# Side-chain changes in a minibinder against a bacterial transcriptional regulator

A lysine projects from a helix in the middle of the target site, offering a charged tip and a long hydrocarbon stem. The target is a predicted transcriptional regulator from bacteria, possibly one domain of it, and the binder is a three-helix minibinder of 63 residues.

Target sequence: MNKPTEAELEILSILWKMGEASVRQVHEKLAETKDTGYTTTLKIMQIMHAKGMLSRNEQSRTHIYSPLTNQKETQKSLLKNLMSTAFGGSSKSLVIQALGEENPSQEELNEIRNFLDQLENKKS

Starting binder: PPDPYAVIDDMMDEFDEANQEGDEEFLRSLDSGGSSSSGAAAEQRRTLREFDRMAEEMEREES

This is the structural model for those sequences.
């Protein structure tokens, strides 16, 4: 594998949320936030298919793409790489940095606290 | 009826098969904002913009 580029990751994120989509559907989502062309999106998705990141269903008039790359596995790999290259392998440093910069909501803090409780759920 | 995007999709299939070299450079040029791309990647992006213009023109004429 292959670290996806920023452009590839944006498309993967859309497909993970939608399950499957045509190029036009992906383009419409990208165009909400970026000034990008339809054929640019099409080219990226064709490259991703050639690399084995997407499957393409050619049975319908409009080709439908699905992600072959698992979201959780991809996120895990990216996180591990970032920890090893920028944070010296320390998940603690990365977590502290991310929380300090994002100013999480109270709901997010509660979810994180619950997760930490699960991890600390050892000897009482 | 000829869907302009279907026409572009067919043209892009031929273009992609002929231009697989440079794909990684093309992708990376998008990450850096596209101003530092090589000649091949820059030509691909220009061609893609031309295809976009063709699709928009066909869509106007169809409506």
């Amino acid at each position: 594998m292959n670290k996806p580029t920023e452009a590839e990751l944006e498309i993967l994120s859309i497909l993970w949320k939608m399950g499957e989509a045509s190029v036009r559907q992906v383009h419409e989502k990208l165009a909400e936030t970026k000034d990008t062309g339809y054929t640019t999106t099409l080219k990226i998705m064709q490259i991703m298919h050639a690399k084995g990141m997407l499957s393409r269903n050619e049975q319908s008039r409009t080709h439908i793409y699905s992600p072959l790359t698992n979201q959780k596995e991809t996120q895990k790999s990216l996180l591990k790489n970032l920890m090893s290259t920028a944070f010296g392998g320390s998940s603690k440093s990365l977590v502290i940095q991310a929380l300090g910069e994002e100013n999480p909501s109270q709901e997010e803090l509660n979810e994180i606290r619950n997760f930490l409780d699960q991890l600390e759920n050892k000897k009482s | 009826p000829p869907d302009p995007y279907a026409v572009i999709d067919d043209m892009m299939d031929e273009f992609d098969e002929a231009n697989q070299e440079g794909d990684e450079e093309f992708l990376r040029s998008l990450d850096s904002g596209g101003s530092s791309s090589s000649g091949a990647a820059a030509e691909q992006r220009r061609t893609l913009r031309e295809f976009d213009r063709m699709a928009e023109e066909m869509e106007r004429e169809e409506s």

All complexes described here are computer models, and the binding outcomes are predicted from them rather than measured.

The lysine is target K43. At the start, binder helix 1 runs past target Y38, L42, K43 and Q46, helix 2 covers target E8, K43, I44 and I47, and helix 3 rests mainly on target T39. Each variant is made from the best design so far, called the parent, and compared with it. Changes always refer to binder residues.

1. M12D/R28Y. Binder M12 lies against target L42 and K43, while R28 has no stable target contact. This variant's predicted binding is weaker than the parent's, and the parent stays. The model cannot place the variant reliably. Putting a short, charged side chain on a nonpolar patch is a plausible cause, although R28Y may contribute.

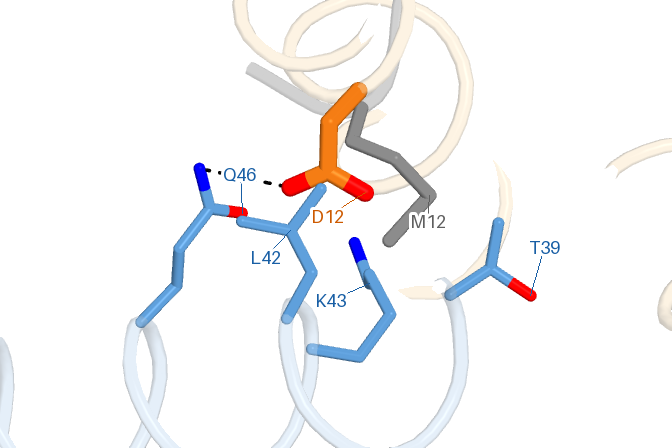
M12D is shown with the old side chain in gray, the new one in orange, and target T39, L42, K43 and Q46 in blue. These views use one predicted model apiece and draw its polar contacts as dashes; the description keeps to bonds found in a majority of the models.

2. D23E/L48M. Binder D23 forms a salt bridge with target K43 and touches I47. Binder L48 rests on target T39 and K43, with a backbone hydrogen bond to T39. The pair does essentially nothing to predicted binding and is not kept. E23 retains the salt bridge, and M48 settles against target T39 and T40. Both changes preserve side-chain character, which probably explains the tolerance despite some shifted contacts elsewhere.

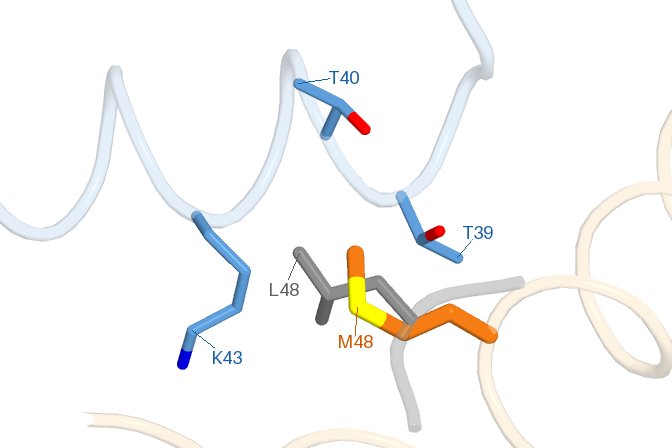
L48M is shown with target T39, T40 and K43.

3. E24G/F51K. Binder E24 pairs with target K51, and binder F51 leans on target T39. The changes are likely detrimental to binding, so both are dropped. No dependable bound arrangement emerges. Glycine may loosen helix 2, and lysine may disturb the packing that the aromatic ring supplies, but the two effects cannot be separated.

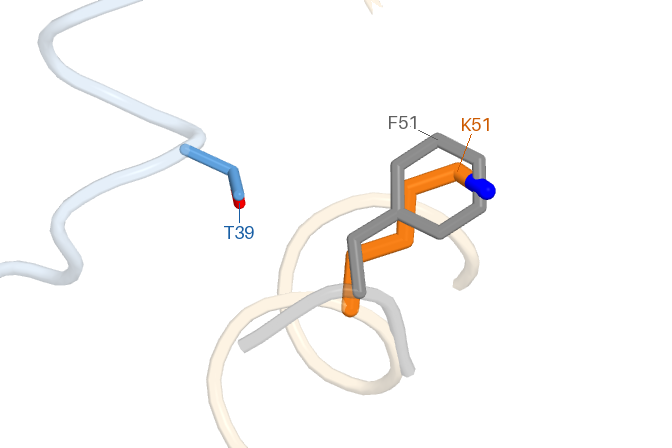
F51K is shown beside target T39.

4. D16H/L30V. Binder D16 makes a salt bridge to target K43 and touches Q46, while binder L30 covers target T40 and I44. With these changes, predicted affinity rises, and the variant becomes the parent. H16 hydrogen-bonds to K43 and still meets Q46, and V30 keeps only the I44 contact. Several other contacts disappear, including the bridge from binder E24 to target K51, which thus appears dispensable. The contacts do not readily explain the gain.

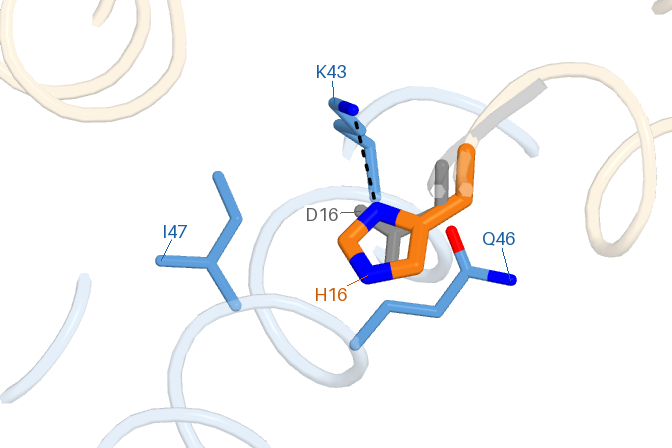
D16H is shown with target K43, Q46 and I47.

5. E24W/L48F. Binder E24 now lacks a steady partner, while L48 still sits on target T39 and K43. Computed binding is weaker than that of the parent, which is retained. The variant's position on the target is uncertain. A rigid ring may fit position 48 less well than leucine or methionine, though the bulky tryptophan could also interfere.

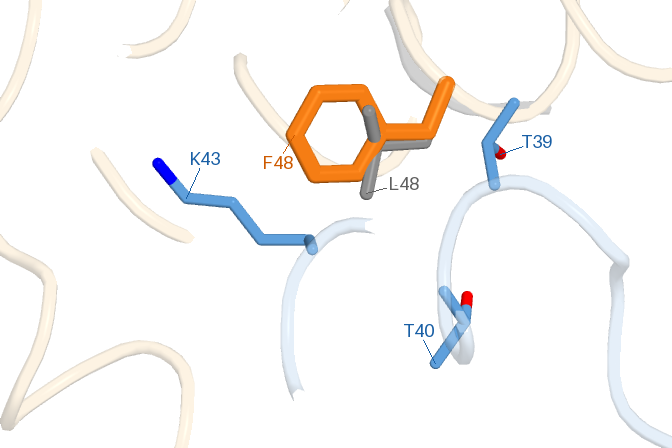
L48F is shown with target T39, T40 and K43.

6. L27F/Q44Y. Binder L27, on helix 2, nestles among target E8, I44 and I47, and binder Q44, on helix 3, only grazes target K43. The changes reduce predicted binding and are discarded. With no trustworthy complex to inspect, crowding by one or both aromatic rings is only a possible explanation.

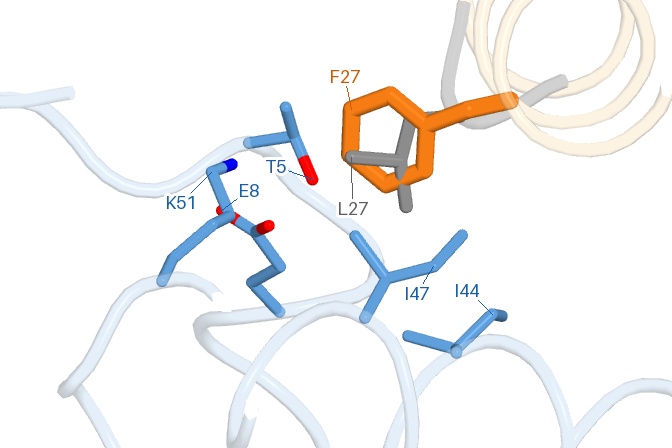
L27F is shown with target T5, E8, I44, I47 and K51.

7. F26L/L27H. Binder F26 lies along target K43, next to the contact that L27 makes with target E8, I44 and I47. This pair is expected to harm binding, and the parent stands. The model finds no convincing placement. Histidine probably suits the two isoleucines poorly, and shrinking F26 may also uncover the lysine's stem.

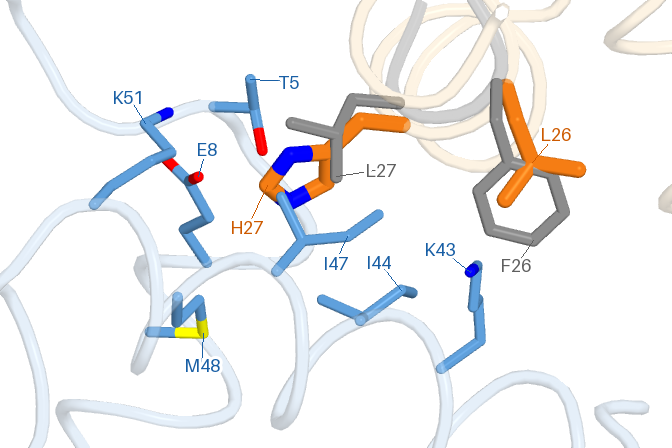
F26L and L27H are shown with target residues including E8, K43, I44 and I47.

8. L27Y. This time only the leucine facing target E8, I44 and I47 changes. Predicted affinity falls, so leucine stays. Y27 touches the same residues and even adds a hydrogen bond to E8. However, binder H16 loses its hydrogen bond to target K43, V30 leaves target I44, and D31 loses its bond to the backbone of target E6. The larger ring seems to gain its own contact by displacing its neighbors.

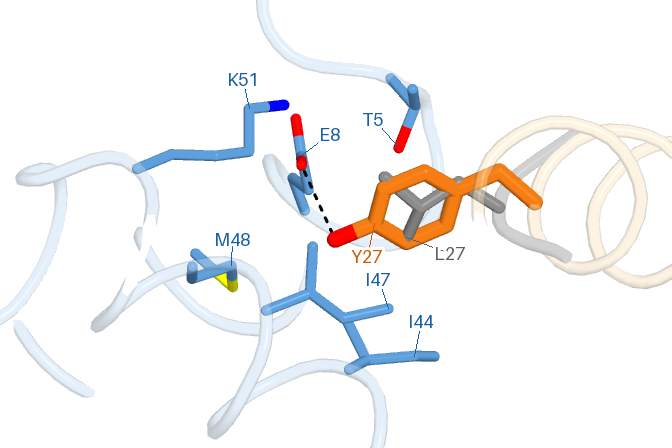
L27Y is shown with target T5, E8, I44, I47, M48 and K51.

9. A6W/R49L. Binder A6 touches R61 in a target loop, and binder R49 brushes target T39. Modeled binding is on par with the parent's, and neither change is carried forward. W6 lies against R61 and hydrogen-bonds to target T62, while L49 remains peripheral. The bridge from binder E24 to target K51 also returns, so added contacts need not bring a predicted gain.

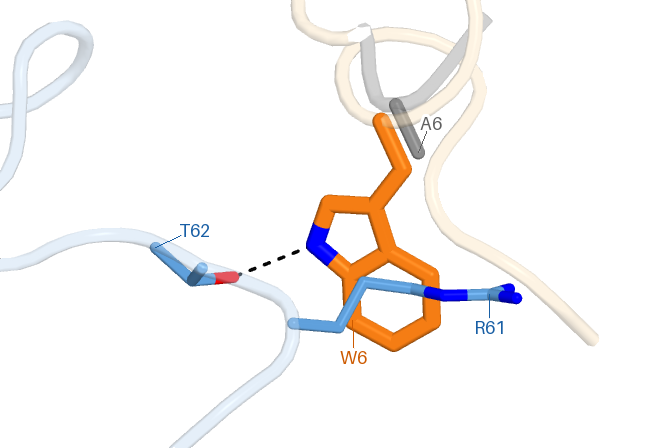
A6W is shown with target R61 and T62.

10. D13N/L48S. Binder D13 hydrogen-bonds to target Q46, and L48 covers target T39 and K43. The variant lowers predicted binding and is set aside. Its bound geometry is unresolved. Serine is probably too small and polar to replace leucine's packing, although the loss of charge at position 13 may matter too.

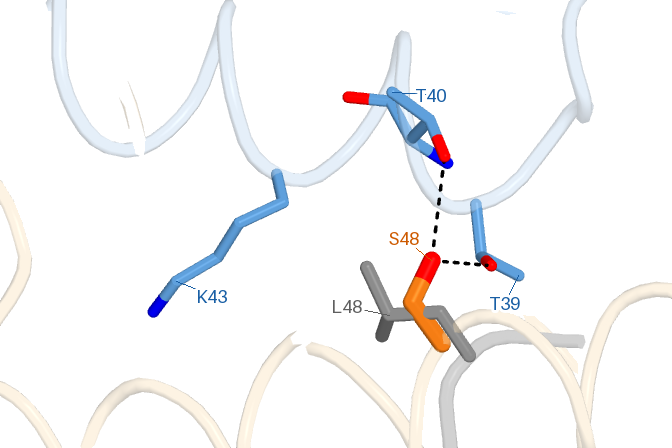
L48S is shown with target T39, T40 and K43.

11. D9N/A55L. Binder D9 hydrogen-bonds to target Y38, while A55, on helix 3, makes no lasting target contact. The pair is likely beneficial for binding, and both changes enter the parent. N9 keeps the hydrogen bond, and L55 now reaches Y38. Extra nonpolar cover for the tyrosine is a reasonable explanation, and a neutral amide may also be easier to bury beside it than an acid.

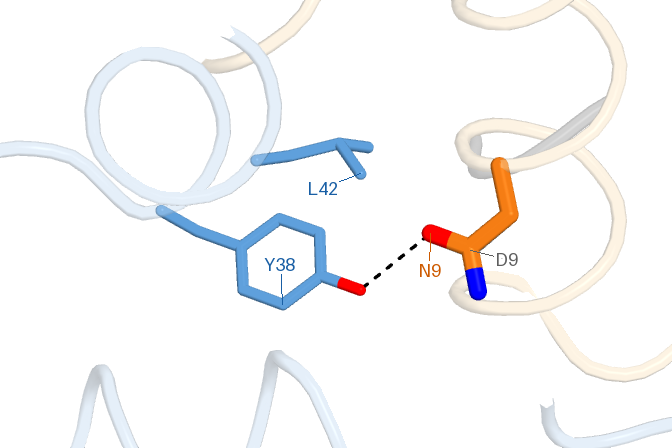
D9N is shown with target Y38 and L42.

12. H16S. Binder H16 hydrogen-bonds to target K43 and, in this parent, touches Q46 and I47. With serine introduced, predicted affinity holds steady, and the parent keeps histidine. S16 hydrogen-bonds to both K43 and Q46, while the backbone bond from binder M12 to Q46 is lost. Hydrogen bonding seems to matter more than bulk at this position.

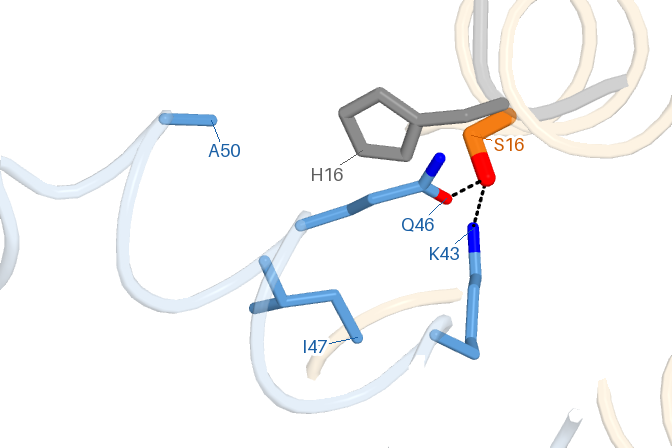
H16S is shown with target K43, Q46, I47 and A50.

13. L27A. Binder L27 currently contacts target T5, E8, I44 and I47. The variant's predicted binding is far weaker than the parent's, and it is rejected. No reliable complex forms in the model. Alanine presumably leaves the nonpolar patch unfilled. Together with the ring substitutions, this suggests that the site needs both the size and the shape of leucine.

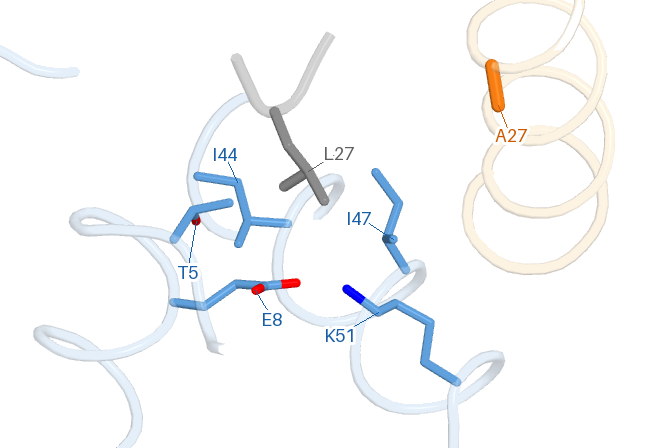
L27A is overlaid on the parent's pose, with target T5, E8, I44, I47 and K51.

14. V7L/L48F. Binder V7 has no regular target contact, and L48 meets target T39 and K43. These changes reduce computed binding, leaving the parent in place. L7 stays off the interface, F48 keeps the leucine's contacts, and binder D52 gains contacts with target G37 and Y38, none of which accounts for the loss. L48F has now appeared in two weaker variants, making it suspect, though neither isolates it.

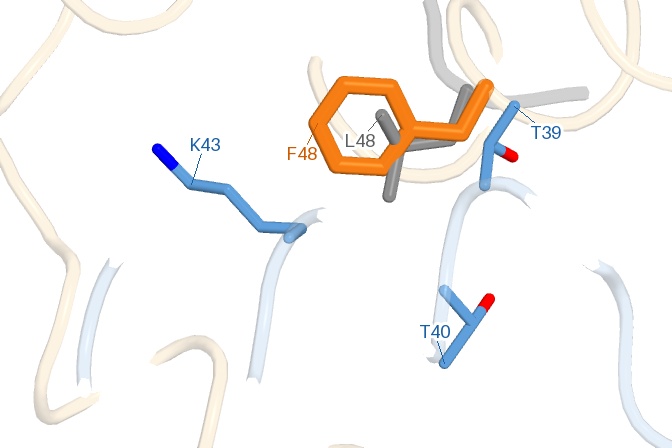
L48F is shown against target T39, T40 and K43.

15. D23Q. Binder D23 pairs with the charge of target K43 and touches I47. The change is predicted to be strongly detrimental, so aspartate stays. The model gives no credible placement for the variant. Glutamate, which is about the size of glutamine, keeps the bridge and is tolerated in variant 2, so the missing negative charge is the likely cause.

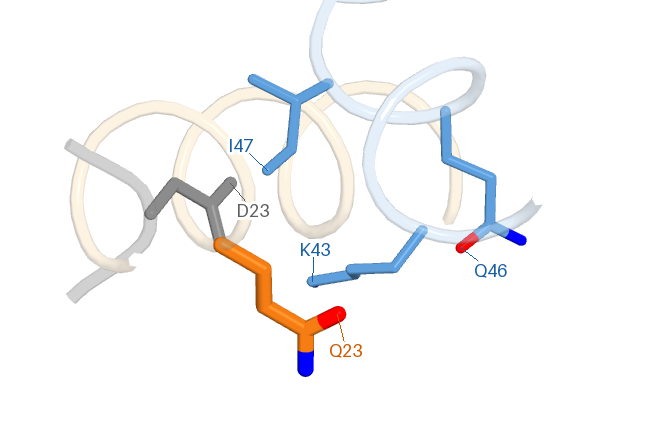
D23Q is overlaid on the parent's pose, with target K43, Q46 and I47.

16. P1G/A6D. In this parent, neither the binder's terminal P1 nor A6 on helix 1 contacts the target consistently. With both replaced, predicted affinity rises, and the variant becomes the parent. D6 lies against target R61 and forms a salt bridge with it, while G1 remains free. Charge pairing, which tryptophan cannot offer in variant 9, is the probable reason, though P1G is not tested separately.

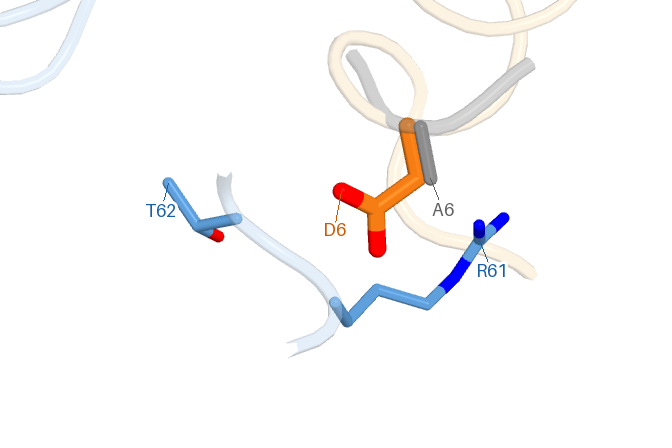
A6D is shown with target R61 and T62.

17. M12K. Binder M12 rests on target T39, L42 and K43, and its backbone hydrogen-bonds to Q46. Predicted binding is weaker than the parent's, so methionine remains. K12 still touches L42 and K43 and bonds to Q46, but brings its positive charge near that of K43. Repulsion and the cost of burying a charge probably outweigh the contacts gained on helix 3. The burial cost would also fit M12D in variant 1.

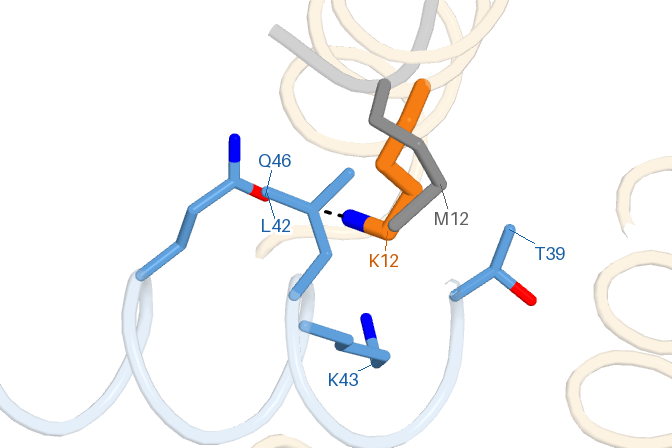
M12K is shown with target T39, L42, K43 and Q46.

18. Q44I. Binder Q44 makes only glancing contact with target K43. The change improves predicted binding and is kept. The new isoleucine packs against K43, probably covering its hydrocarbon stem while binder H16 and D23 continue to engage the charged tip.

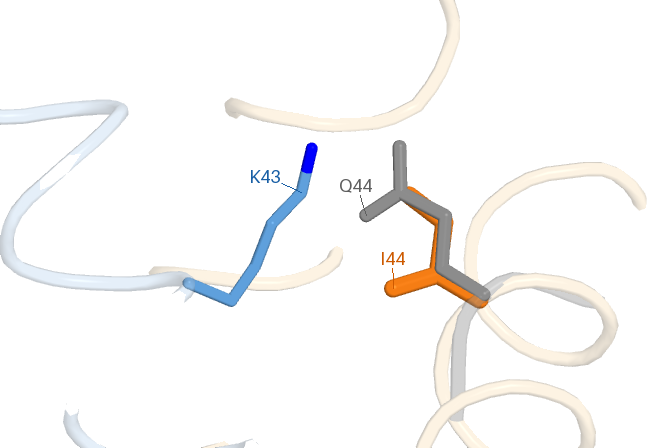
Q44I is shown beside target K43.

The best design overall is variant 18, which carries P1G/A6D/D9N/D16H/L30V/Q44I/A55L. Its predicted binding is far better than that of the starting design, and its interface is modeled with confidence.

Final binder: GPDPYDVINDMMDEFHEANQEGDEEFLRSVDSGGSSSSGAAAEIRRTLREFDRMLEEMEREES

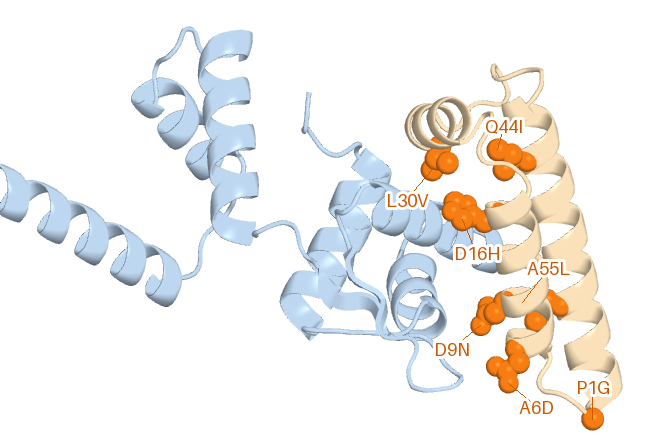
The final complex is shown with the target in pale blue, the binder in pale orange, and the side chains that differ from the start as orange spheres.

## What this target wants from a binder

The predictions favor a binder that satisfies both parts of target K43. Its tip calls for an acid at binder position 23, supported by a hydrogen-bonding residue at 16, where histidine and serine do about equally well. Its stem suits nonpolar neighbors, supplied by binder M12, F26, I44 and L48.

Beside the lysine, the patch around target E8 and I44 favors leucine at binder position 27. Target Y38 is surrounded by binder Y5, I8 and L55, with a hydrogen bond from N9, and target R61 offers a salt bridge to an acid at position 6. The preferences at 6, 9 and 55 come from paired changes and are less certain. Binder D13, D31 and D52 add hydrogen bonds to target Q46, the E6 and A7 backbone, and T39, respectively, though none is tested alone.

The predictions argue most strongly against neutralizing position 23 or shrinking position 27 to alanine. They also disfavor rings at 27, charge at 12 and, more tentatively, an aromatic or small polar residue at 48. An extra hydrogen bond is a poor reason to accept a side chain that unsettles the contacts around it.